Nanobody swaps against redox-active disulfide protein 2

The surface this nanobody covered on redox-active disulfide protein 2, from the Parcubacteria group, was a largely hydrophobic strand with helices and loops on either side and a few lysines among them. All structures and outcomes here were computed, so each change in binding is a prediction rather than a measurement.

Target sequence: MKIEVIGSGCKKCSNLFELTKVVISEMGIKDAVLYSTDINKIITLGLISSPILTIDDKPILVGILPDKEKLKDIISKNI

Starting nanobody: QVQLVESGGGLVQVGGSLRLSCVVSGSVSNMLLMGWYRQAPGKRREMVADIYRNGRTDYAGSVKGRFTISRDNAKKTSYLQMNNVKPEDTGVYYCRLLDYETYWGQGTQVTVSS

Numbering runs sequentially along each chain, with no antibody scheme. At the start, the binder's CDR3 lay along the strand, with Y100 and T102 making backbone hydrogen bonds to target V62 and I60. CDR1 touched target L47, P59 and V62, CDR2 covered the helix at T44 and L45, and the framework reached target K58, K77 and N78. Each mutant was compared with its parent sequence, the best design up to that point.

The first mutant paired R96M with T102I in CDR3 and scored far below the parent sequence. R96 had hydrogen-bonded to the backbone of target P59, while T102 bonded to I60 and rested against N78. Both swaps removed polar groups, but the mutant could not be placed reliably, and neither could be blamed alone.

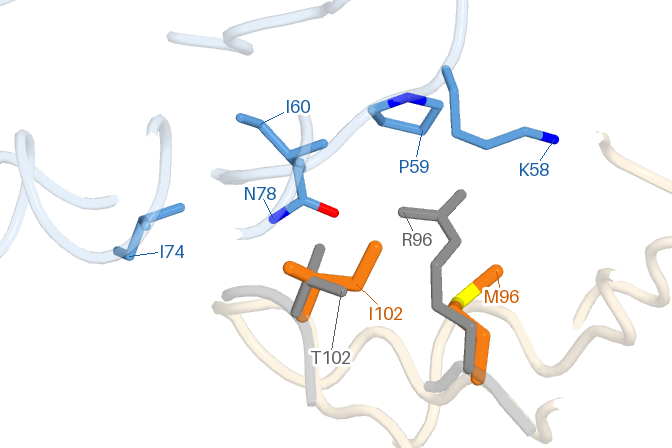
R96M and T102I near target P59, I60 and N78, with old side chains gray, new ones orange and target residues blue. Here and below, any dashes link polar atoms that lie close in one sampled model; the description keeps to bonds found in a majority of the models.

Y100E, also in CDR3, left computed binding about level and was not kept. Like the tyrosine, the glutamate paired with the backbone of target V62 and lay against I64, suggesting that the ring was dispensable in this parent sequence.

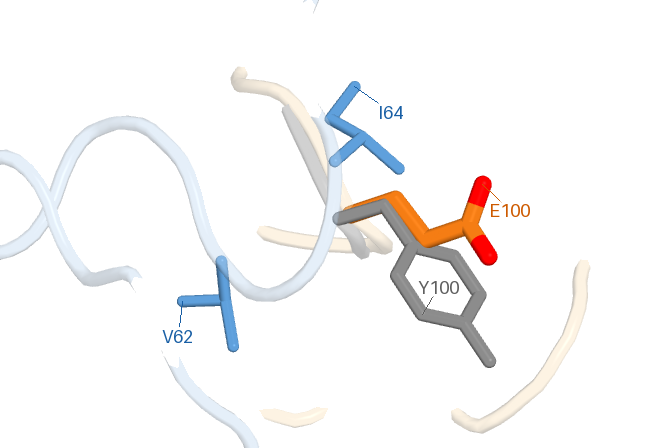
Y100E beside target V62 and I64.

With R53E in CDR2 and Y100L, computed binding went down sharply. R53 had only grazed target I48, whereas Y100 had engaged V62 and I64. No dependable pose emerged, so the effects of the charge reversal and the leucine could not be separated.

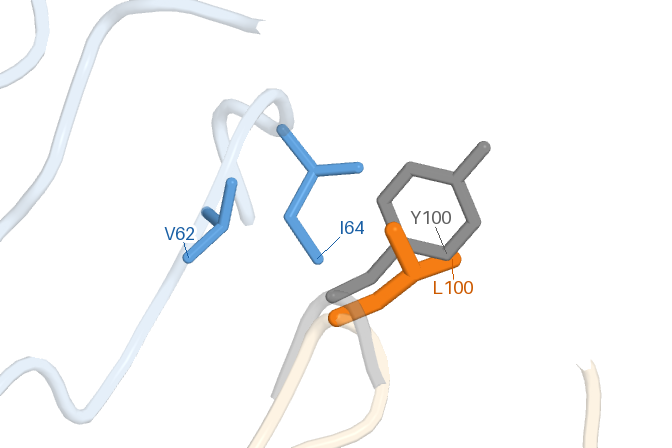
Y100L with target V62 and I64.

L32A in CDR1 together with Y100G ranked about the same as the parent sequence, which stayed in place. The alanine barely reached target L47 and V62, where the leucine had packed, and the glycine kept the V62 backbone bond but lost I64. Binder L98 gained a contact with target L61, which may have compensated.

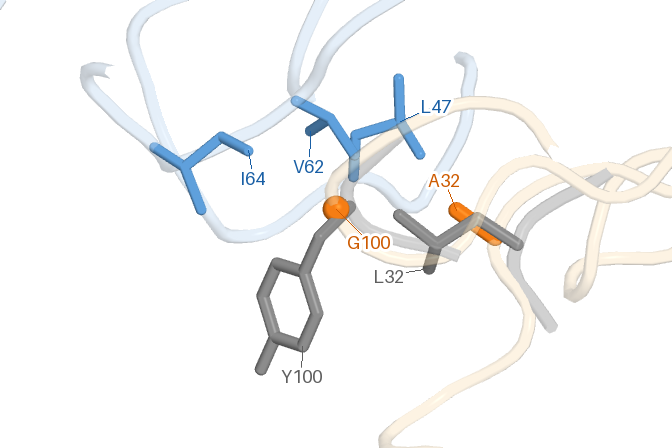
L32A and Y100G around target L47, V62 and I64.

The CDR2 swap R56I outperformed the parent sequence in silico and was carried forward. The arginine had touched target T44 and bonded to its backbone; the isoleucine packed against both T44 and L45. Binder N54 now bonded to the T44 backbone, and binder Y52 reached target L47. The loop seemed to gain hydrophobic contact while still satisfying that backbone.

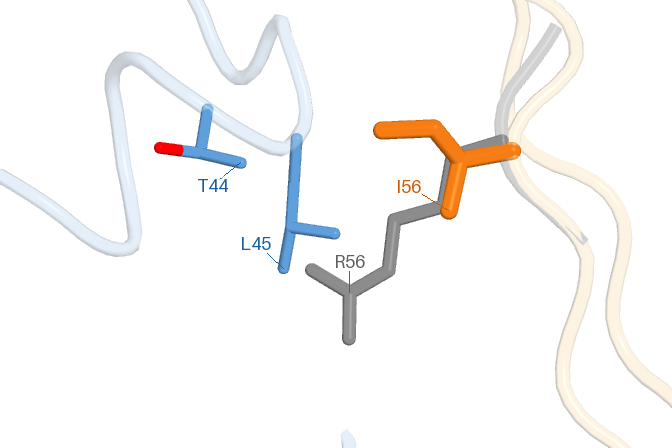
R56I next to target T44 and L45.

N54Q, in the same loop, ranked worse than the new parent sequence. The asparagine's bond to the target T44 backbone disappeared, and the glutamine only brushed T44, L45 and G46. The extra methylene probably carried the amide past its partner.

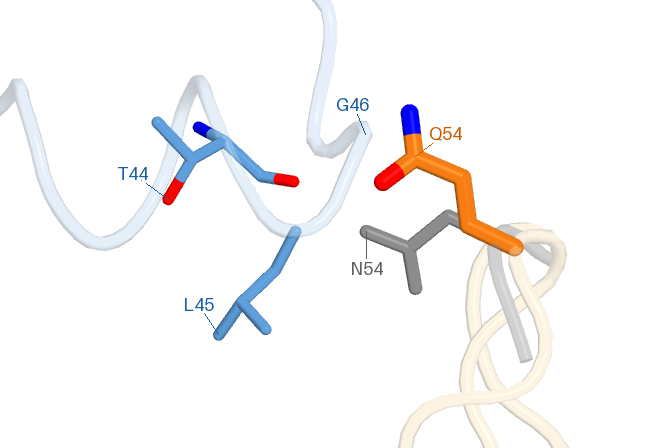
N54Q alongside target T44, L45 and G46.

Computed binding went up with D50L in CDR2 and R96V in CDR3, and both joined R56I in the parent sequence. Position 50 traded a salt bridge with target K58 for packing on that lysine, while position 96 gave up its bond to the P59 backbone and made no steady contact. A lysine's long hydrocarbon stem can suit a leucine, and shedding two charges may have made the surface cheaper to bury, though neither swap was tested alone.

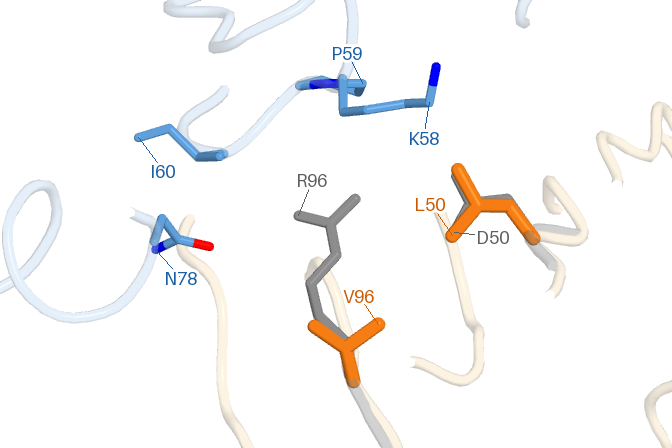
D50L and R96V near target K58, P59, I60 and N78.

The CDR3 pair Y100I and E101D ranked far worse. In this parent sequence Y100 touched target I48 as well as I64 and V62, and E101 formed a salt bridge with K70. The mutant had no trustworthy pose. Either the branched isoleucine or the shorter acid could have been responsible.

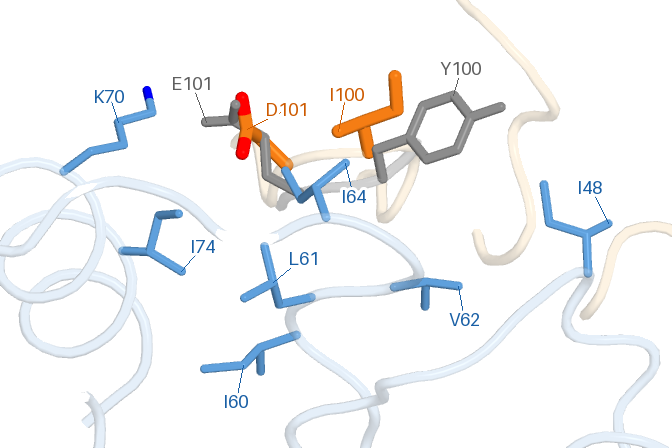
Y100I and E101D laid onto the earlier pose, near target I48, V62, I64 and K70.

Combining L32A with Y100E was expected to hurt badly. L32 had packed against target L47, I48 and V62, but the alanine merely skimmed L47 and V62. The glutamate held V62 and I64 without reaching I48. Binder T102 also lost its packing on target I60, although L98 picked up L61. Both swaps had appeared in neutral mutants earlier, so the interface may have come to depend on the I48 contacts.

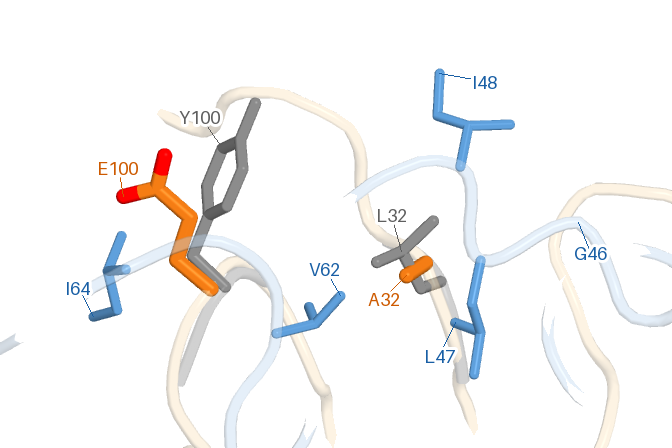
L32A and Y100E among target L47, I48, V62 and I64.

Y100G alone scored far below the parent sequence. Glycine left nothing to cover target I48 and I64, and the binder found no convincing position. Lost packing and a looser backbone opposite target V62 were both plausible causes.

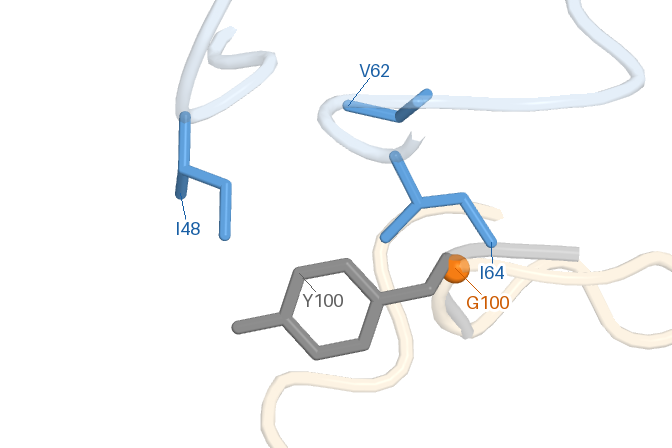
Y100G overlaid on the earlier pose, with target I48, V62 and I64.

A mutant carrying I56L in CDR2 and L98F in CDR3 underperformed heavily in silico. I56 had covered target T44 and L45, and L98 had sat on P59, I60 and V62 at the middle of the site. A phenyl ring might have crowded that strand, but with two swaps and no reliable pose this remained a guess.

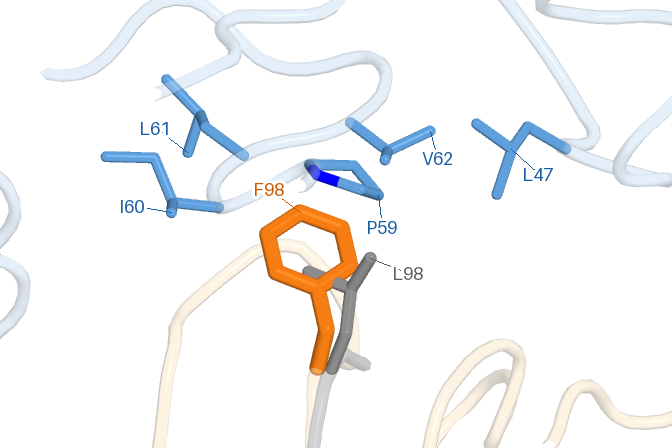
L98F set onto the earlier pose, beside target P59, I60 and V62.

On its own, Y100L ranked worse. The leucine preserved the backbone bond to target V62 and the packing on I64, but lost I48. Hydrophobic character apparently did not make up for the tyrosine's longer reach.

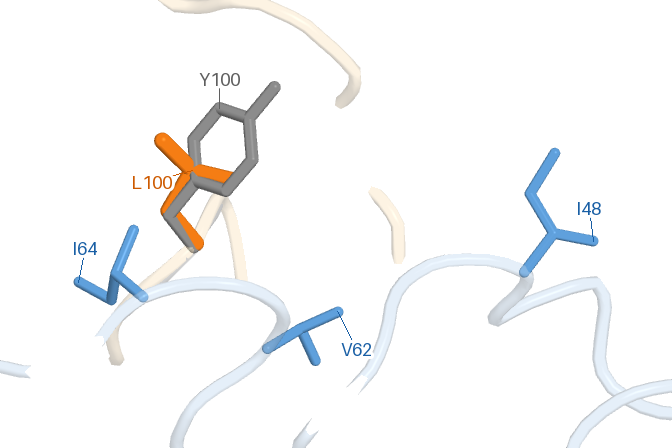
Y100L near target I48, V62 and I64.

L98E sent computed binding steeply down. The leucine had lain on target P59, I60 and V62, and the mutant could not be positioned with any certainty. The likely problem was burying a carboxylate against nonpolar side chains that could not replace its water.

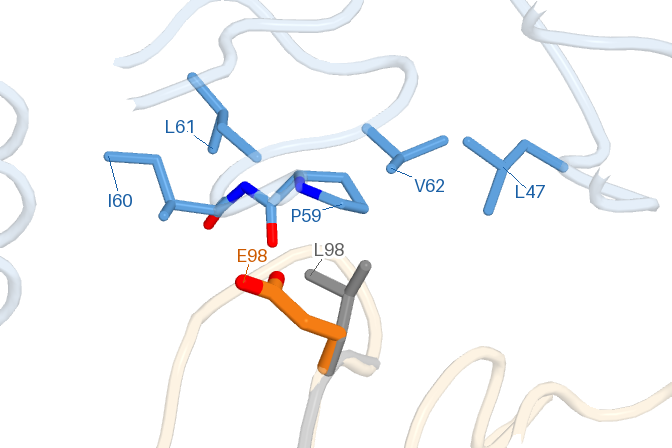
L98E laid onto the earlier pose, facing target P59, I60 and V62.

In CDR2, Y52Q scored far below the parent sequence. The ring had spanned target L45 and L47, and no credible pose was found without it. A flexible amide was presumably a poor cover for two leucines.

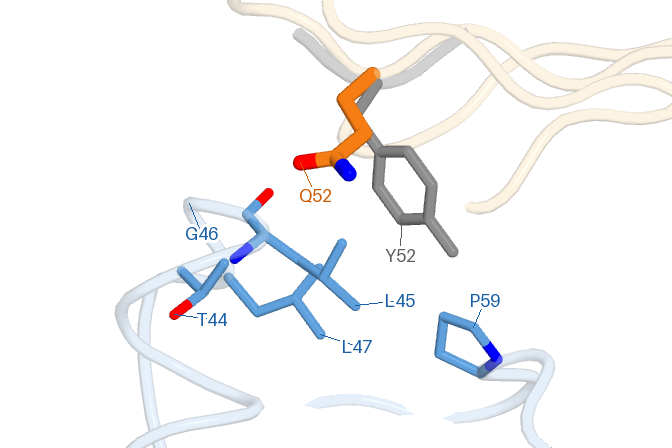
Y52Q superposed on the earlier pose, with target L45, L47 and P59.

L50D with Y100G underperformed in silico. The aspartate regained the salt bridge to target K58 and also packed against it. The glycine kept the V62 backbone bond but lost I48 and I64, while binder L98 added target L61. The drop was smaller than for Y100G alone, so aspartate seemed useful in that setting, a reason not to credit leucine 50 with the whole earlier gain.

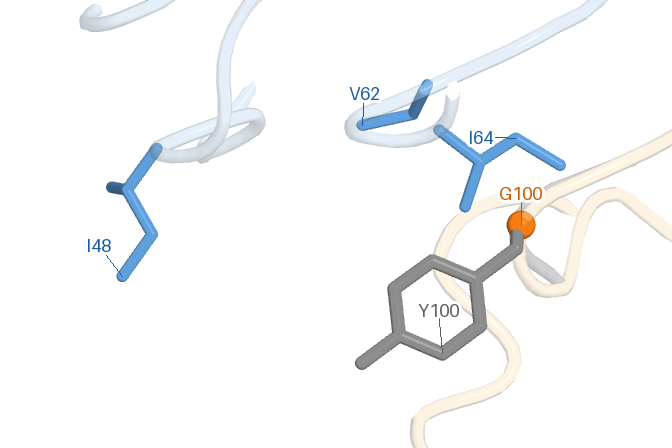
Y100G beside target I48, V62 and I64.

The CDR2 swaps N54L and I56M were together expected to hurt. Leucine touched target G46 but could not make the asparagine's bond to the T44 backbone, and methionine retained L45 while losing T44. Letting go of T44 at both positions probably explained the decline.

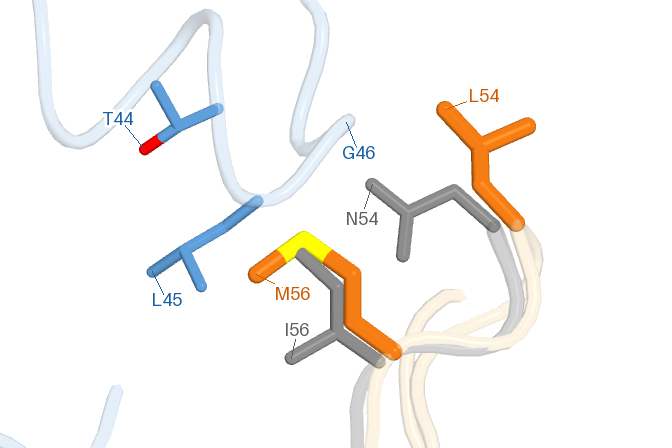
N54L and I56M around target T44, L45 and G46.

L32I in CDR1 scored below the parent sequence. Of the leucine's partners, target L47, I48 and V62, the isoleucine kept only V62, and binder T102 stopped packing on target I60. Since these side chains are isomers, shape appeared to matter here.

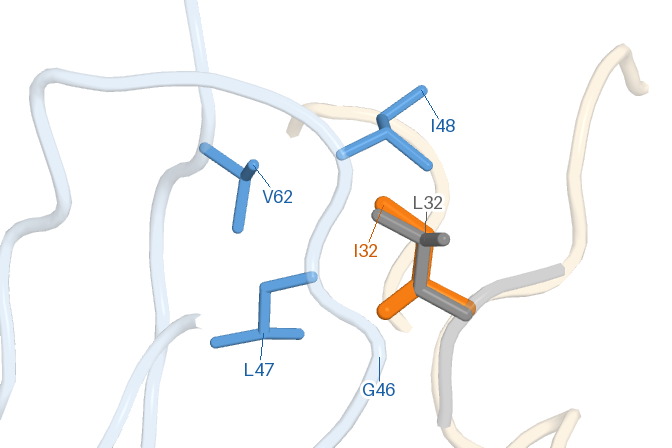
L32I with target L47, I48 and V62.

E101Y in CDR3 was expected to help, and it was kept. The salt bridge with target K70 gave way to a hydrogen bond to the same lysine, plus packing on K70 and I74. The tyrosine probably suited this helix because it offered both a polar tip and a broad nonpolar face.

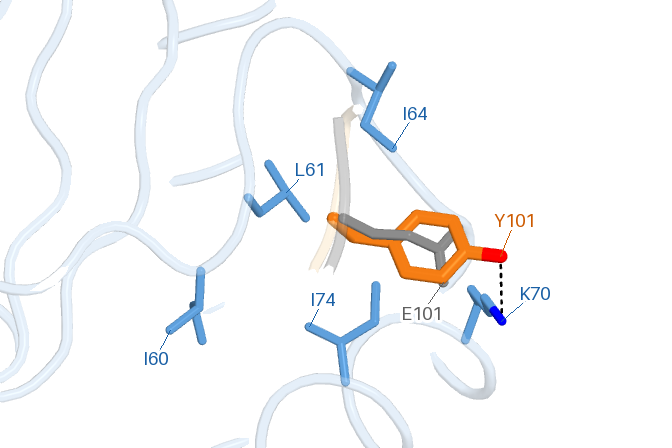
E101Y near target I64, K70 and I74.

Against that parent sequence, Y100I ranked far worse. Isoleucine made the same backbone bond to target V62 and packed on I64 just as tyrosine had, so the contacts did not explain the loss.

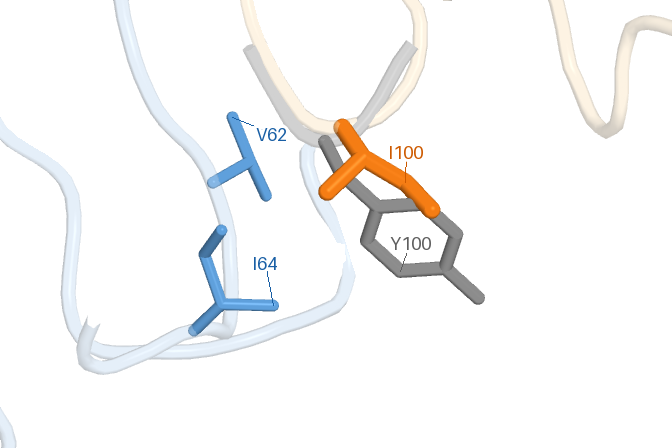
Y100I next to target V62 and I64.

The best design overall carried D50L, R56I, R96V and E101Y. Its computed binding ranked far better than the start, and its interface was predicted with confidence.

Final nanobody: QVQLVESGGGLVQVGGSLRLSCVVSGSVSNMLLMGWYRQAPGKRREMVALIYRNGITDYAGSVKGRFTISRDNAKKTSYLQMNNVKPEDTGVYYCVLLDYYTYWGQGTQVTVSS

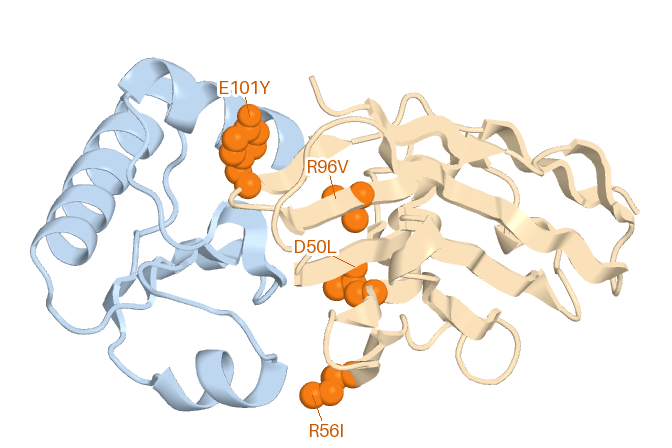
The whole final complex, with the target pale blue, the binder pale orange and side chains that differ from the start as orange spheres.

The predictions favored a binder whose CDR3 backbone paired with target I60 and V62, surrounded by well-fitted hydrophobic side chains: leucine at 98 on the strand, leucine at 32 over target L47 and V62, and tyrosine at 52 across target L45 and L47. At target T44 they favored the short amide of binder N54 beside an isoleucine at 56, and at target K70 and I74 a tyrosine at 101. Binder L50 and V96 were favored as a pair, with the binder's D58 supplying a salt bridge to the target's K58 in the final model. Framework R45 and W104 held the backbone of target K77 but were never varied.

The changes to avoid, by these predictions, were an acid at binder position 98, glutamine at 52 or 54, and isoleucine at 32. Tyrosine was the safest choice at 100: the starting design tolerated some replacements, but once the interface had improved, every mutant lacking it scored below its parent sequence.